Nanobody replacements against an ArsR family regulator from Nocardioides aurantiacus

The starting design is a nanobody (VHH) of 116 residues, modelled with all three CDR loops against a largely helical surface of an ArsR family transcriptional regulator from Nocardioides aurantiacus. All structures and binding effects here come from computation, and none has been measured.

Target sequence: MTVPEPTPAQTDLPAIDKVVHEPARMAILSVLDAVAEADFTFLETMLGLSKGNLSSHLTRLEVAGLITVKKSFRGRRQRTTVCITAQGRRARKEHWEQLERLHDLMRD

Starting nanobody: EVQLQASGGGLVQAGGSLRLSCAASRSLFSFVFMGWYRQAPGKQRELVASITIFGTTNYPDSVKGRFAISRDNAENTVYLQMNSLKPEDTAVYYCNTIPFSGGNFWGQGTQVTVSS

Numbering is sequential along each chain, with no antibody scheme applied. In CDR1, V32 rests on target A27 and F33 on target M46. In CDR2, T52, T56 and N58 meet target L47, G48 and T45 respectively, while F54 lies against target A24, A27 and L49. CDR3 puts I98 on target A34 and S101 on target W96. Between them, F100 contacts target M26, A27 and W96 and makes a backbone hydrogen bond to target R92. Every replacement below is in the nanobody, and each variant is built on and compared with the running best, initially this design.

1. F54Y+I98V+F100S comes out far behind in the prediction. The variant has no reliable placement on the target. It adds a hydroxyl to the ring beside target A24, A27 and L49, shortens the side chain on target A34, and removes the ring against target W96. Each could weaken a nonpolar contact, but their effects cannot be separated here.

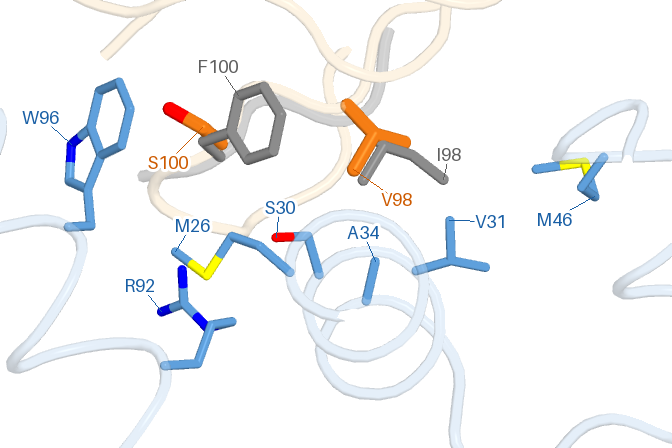
F100S and I98V laid onto the earlier pose, with old side chains gray, new ones orange, and target residues including M26, A34 and W96 blue. Each close-up shows one of several predicted models, with close polar atoms joined by dashes; the text counts only contacts that most of the models share.

2. With F31T+T52S+P99A, predicted binding is improved, and all three are carried into the running best. Position 31 has no persistent target contact before or after, S52 keeps the contact with target L47, and A99 only grazes target S30, as the proline did. These contacts do not explain the gain. Losing the proline might let CDR3 settle differently, but no replacement can be credited individually.

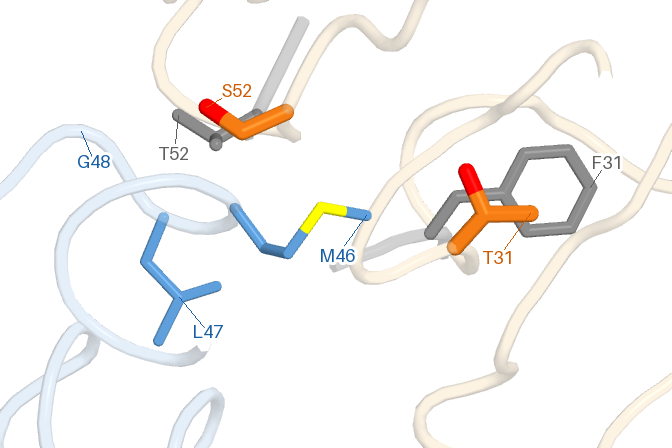
T52S and F31T, with target M46, L47 and G48.

3. F33I+I98R+N104Y is predicted to be very harmful, and the model cannot settle on a complex. In the running best, F33 covers target M46, I98 meets target V31 and A34, and N104 just brushes A34. A charged arginine on that nonpolar patch is a plausible problem, although losing the ring at 33 or adding one at 104 could also matter.

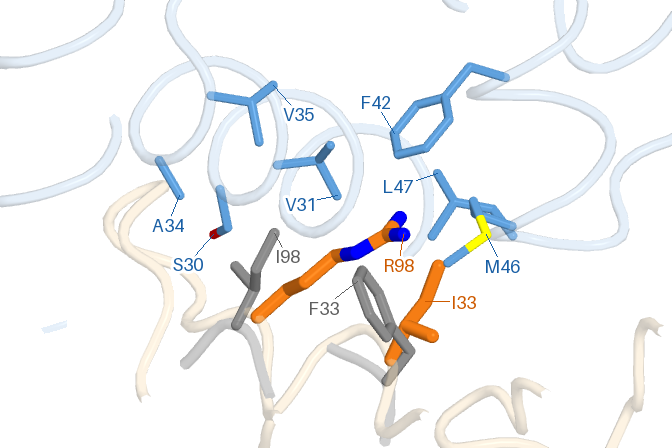
I98R and F33I laid onto the earlier pose, near target V31, A34 and M46.

4. For F54A+F100P+G102N, predicted binding is greatly reduced. The nanobody adopts another pose, in which A54 has no lasting contact to replace those of F54 with target P23, A24 and A27. P100 touches target W96 and L99 but loses M26, A27 and the R92 hydrogen bond. N102 reaches target K93 and W96, where glycine only skimmed R92. The new contacts apparently make a poor substitute for two aromatic rings.

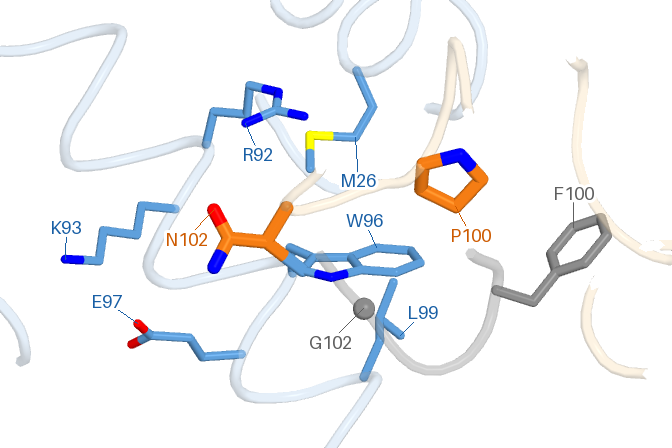
F100P and G102N, with the old nanobody laid onto the new pose, near target K93, W96 and L99.

5. F100S on its own falls far behind in the prediction. Serine keeps the backbone hydrogen bond to target R92 and still touches W96, but leaves M26 and A27. Elsewhere, nanobody N58 and I98 lose target T45 and A34, while nanobody F29 gains target W96 and H103, and V32 gains target S30. Since the hydrogen bond survives, the result suggests that the phenyl ring itself helps seat the nanobody.

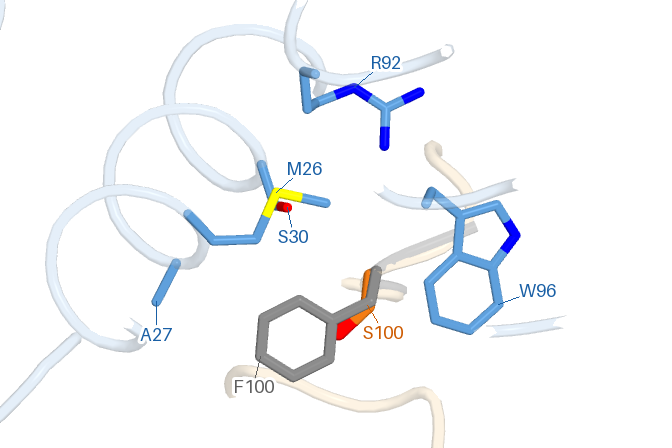
F100S, with target M26, A27, R92 and W96.

6. G103L sharply reduces predicted binding. The glycine makes only marginal contact with target A34, yet with leucine there is no dependable pose. Glycine allows backbone angles and tight spacing that other residues handle poorly, so its role may be to shape CDR3.

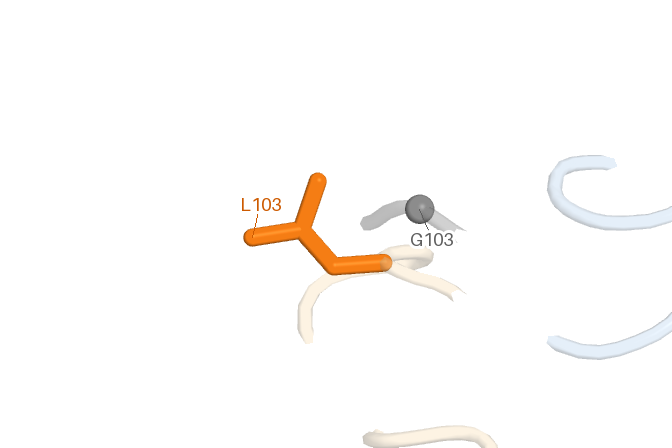
G103L, with no target residue close enough to be drawn.

7. S52Y+N58H+I98M lands well behind the running best in the prediction. Its docking is too uncertain to show what becomes of the contacts with target L47, T45, V31 and A34. Tyrosine may be too large for the space serine occupies beside L47, though the histidine and the flexible methionine remain possible contributors.

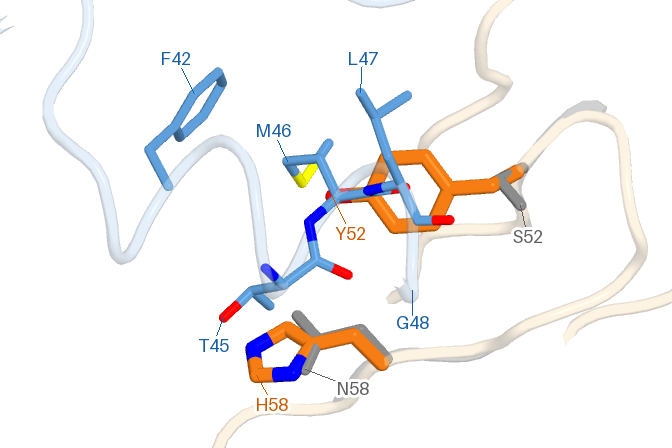
S52Y and N58H laid onto the earlier pose, near target T45, M46 and L47.

8. N58F is predicted to be helpful and joins the running best. Both residues lie against target T45, so the partner stays the same while the chemistry changes. A phenyl ring can probably cover the threonine's methyl group better than a small polar amide, and it has no polar atoms to strip of water.

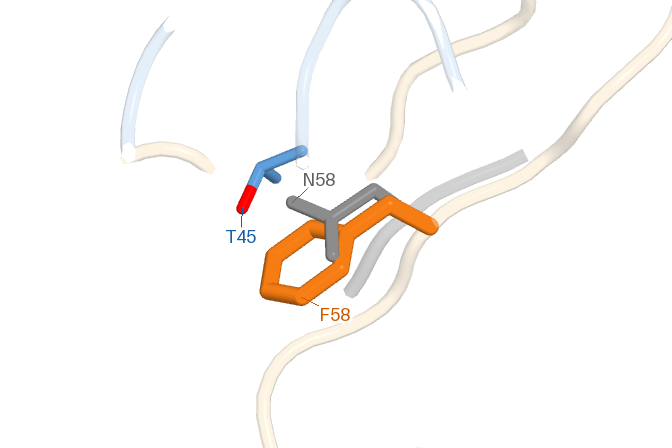
N58F beside target T45.

9. Predicted binding drops steeply with F54I+T56S+F100W. I54 touches target G48 instead of P23, A24, A27 and L49, and position 56 shifts from target G48 to T45. W100 keeps only target A27, losing M26, W96 and the R92 hydrogen bond, and nanobody S52 comes off target L47. The replacements look conservative, but together they seem to spoil the fit of both loops.

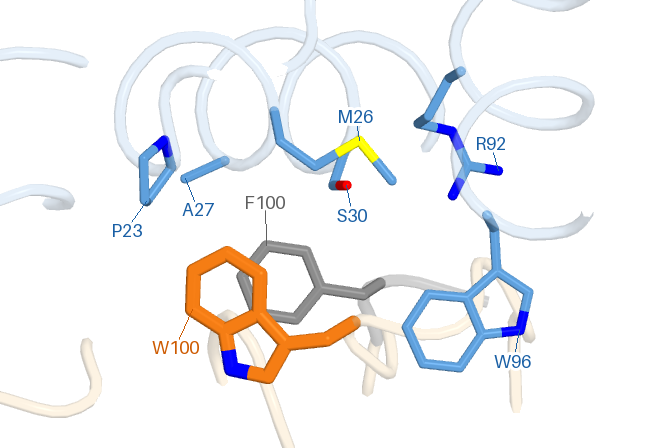
F100W, with target M26, A27, R92 and W96.

10. I98R+F100M+S101Y comes out a long way behind in the prediction. No trustworthy complex emerges. The variant puts a charge by target V31 and A34, swaps the rigid ring at 100 for a flexible chain, and enlarges a serine that touches target W96 and makes a backbone hydrogen bond to R92. Any of these could unsettle CDR3.

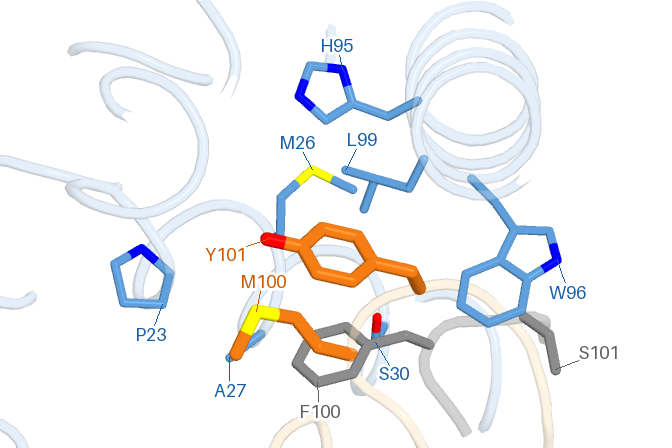
F100M and S101Y, with target M26, A27 and W96.

11. S30W, in the nanobody's CDR1, is predicted to do considerable harm. Serine touches target W96, while tryptophan keeps that contact and extends to target L99 and H103. Nanobody F29 also gains target H103. The added contacts do not account for the loss, but they show that touching more of the target need not improve a design.

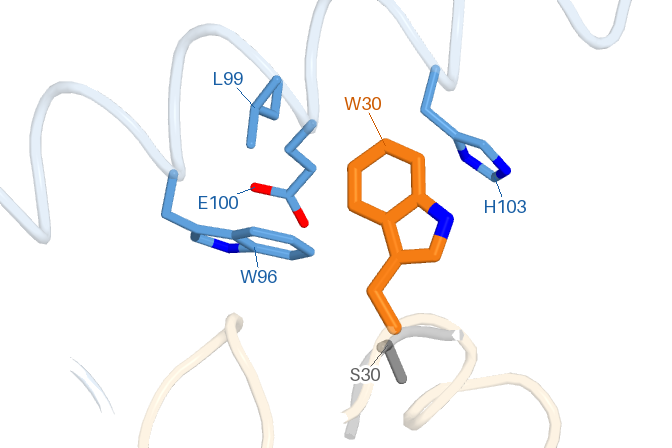
Nanobody S30W, with target W96, L99 and H103.

12. With S52M+T56I+I98N, predicted binding is much reduced and the pose is left unresolved. Small hydroxyl-bearing residues beside target L47 and G48 become larger and nonpolar, while the isoleucine on target V31 and A34 becomes polar. Both changes may mismatch the local surface, though this variant cannot tell them apart.

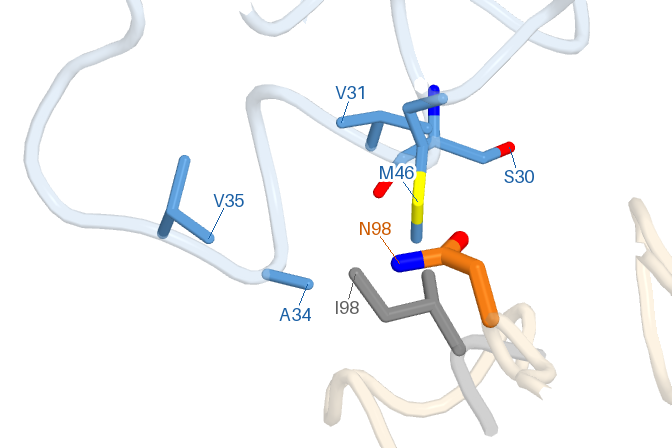
I98N, with target V31, A34 and V35.

13. S30G+F33M+F54L trails far behind in the prediction. The model finds no convincing way to dock it. It removes the serine side chain by target W96, along with the rings on target M46 and the P23, A24, A27 and L49 patch. Methionine and leucine are still hydrophobic, so flat shape may matter here, but the extra CDR1 flexibility from glycine could also be responsible.

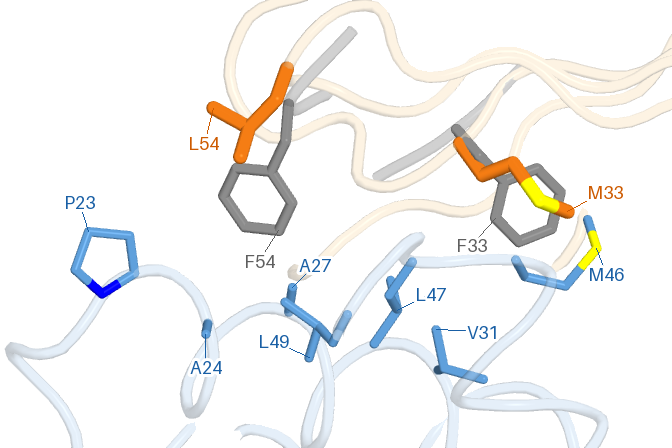
F54L and F33M laid onto the earlier pose, near target A24, A27, M46 and L49.

14. G103F is predicted to be strongly harmful. The phenylalanine makes no consistent target contact, losing even the glycine's light touch on target A34. Together with G103L, this suggests that a bulky side chain here disturbs the loop and offers nothing in return. Small replacements are untested.

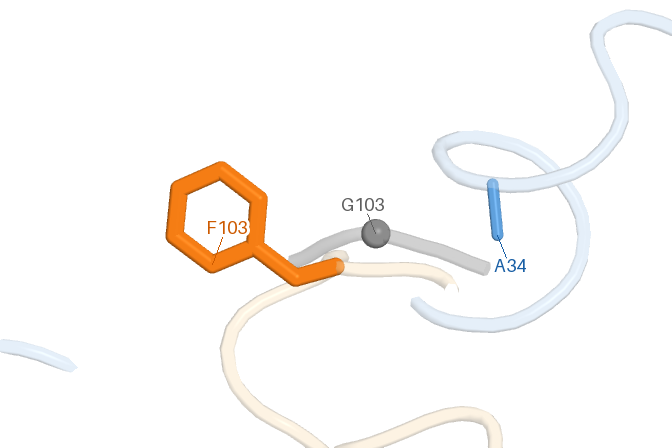
G103F near target A34.

15. V32P+S52T+T56V brings a large reduction in predicted binding. No pose is firm enough to assess the former contacts with target A27, L47 and G48. Proline constrains the CDR1 backbone, and valine keeps the shape of T56 but lacks its hydroxyl. These are likelier culprits than T52, which the starting design accommodates, although none is isolated.

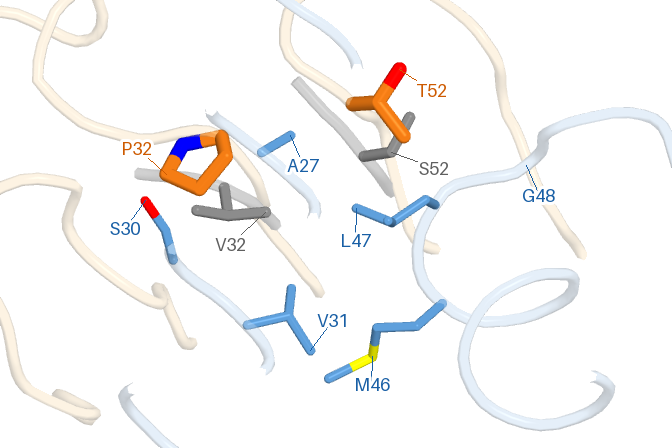
V32P and S52T, with target A27, L47 and G48.

16. F54G+I98L+F100H ends up far behind in the prediction, without a credible bound arrangement. Glycine removes the ring over target P23, A24, A27 and L49, leucine changes the branching against V31 and A34, and histidine brings a smaller, polar ring to M26 and W96. Weakening both aromatic contacts at once is a reasonable explanation.

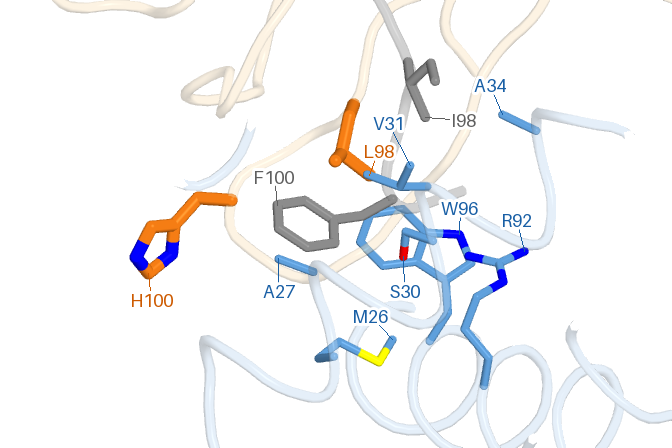
I98L and F100H, with target M26, V31, A34 and W96.

17. V32I is predicted to be very harmful. Isoleucine keeps target A27 and adds target S30 and V31, but nanobody F54 loses target P23. One extra carbon may be enough to wedge the surfaces apart, which would mean that valine already fills the available room.

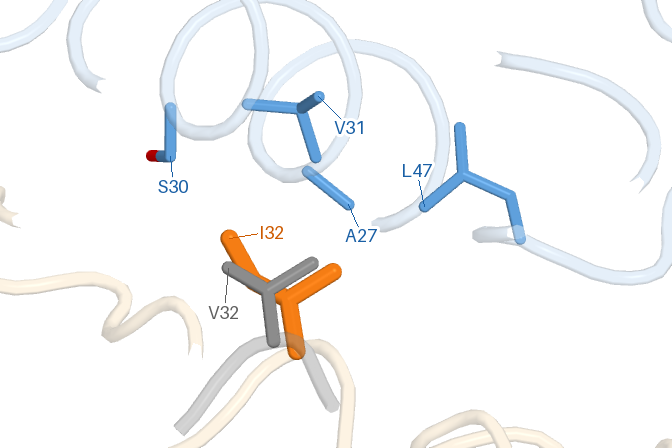
V32I, with target A27, S30 and V31.

18. Under F100R, predicted binding is heavily reduced. The pose changes, and arginine merely grazes target P23, with the M26, A27 and W96 contacts and the R92 hydrogen bond all gone. A positive charge probably suits neither this nonpolar site nor the neighboring target arginine. As with F100S, replacing this ring alone is costly in the model.

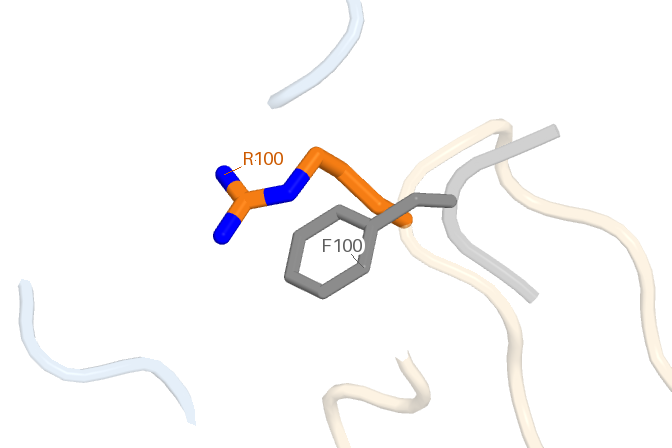
F100R, with the old nanobody laid onto the new pose and no target residue close enough to be drawn.

19. S50T comes out ahead in the prediction and is kept. Serine and threonine both touch target M46. Threonine retains the hydroxyl and adds a methyl group, which plausibly fits more snugly against the methionine's nonpolar side chain.

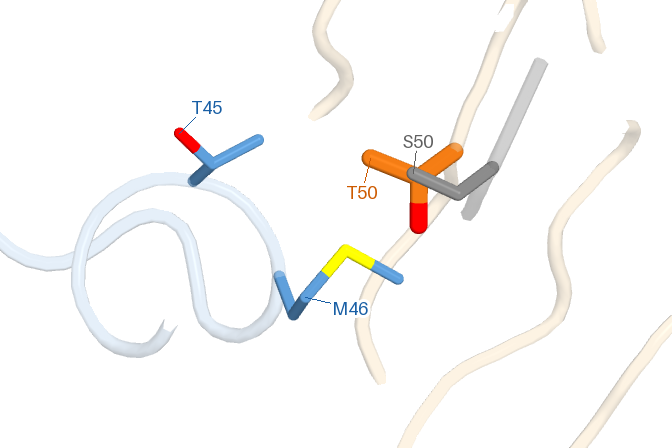
S50T, with target T45 and M46.

The best design overall carries F31T+S50T+T52S+N58F+P99A. Its predicted binding is greatly improved over the start, and its interface is modelled with confidence.

Final nanobody: EVQLQASGGGLVQAGGSLRLSCAASRSLFSTVFMGWYRQAPGKQRELVATISIFGTTFYPDSVKGRFAISRDNAENTVYLQMNSLKPEDTAVYYCNTIAFSGGNFWGQGTQVTVSS

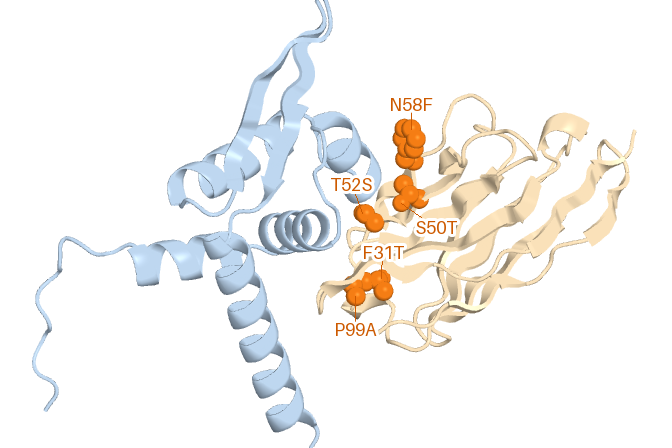
The whole final complex, with the target pale blue, the nanobody pale orange, and side chains that differ from the start as orange spheres.

For this target, the predictions favor a closely fitted, mostly nonpolar interface with two phenylalanines flanking target A27. Nanobody F100 covers target M26, A27 and W96 and holds R92 through its backbone, with S101 also on W96. F54 covers target P23, A24, A27 and L49, and I98 supplies a branched nonpolar side chain for target V31 and A34. The evidence is firmest for F100, since F54 and I98 are only ever replaced in combinations.

Around target M46, the favored design uses F33, T50 and the nanobody's own framework L47, with an aromatic F58 on target T45. The target loop appears to suit small polar residues: in the final model, S52 and T56 both hydrogen bond to the backbone of target L47, and T56 also rests on G48.

The predictions argue against serine or arginine at nanobody position 100, bulk in place of G103, tryptophan at 30, and even the step from valine to isoleucine at 32. Charged or polar residues at 98 and large ones at 52 look unpromising too, on weaker evidence. The single replacements that help in the model both add nonpolar surface to an existing contact, at target T45 or M46.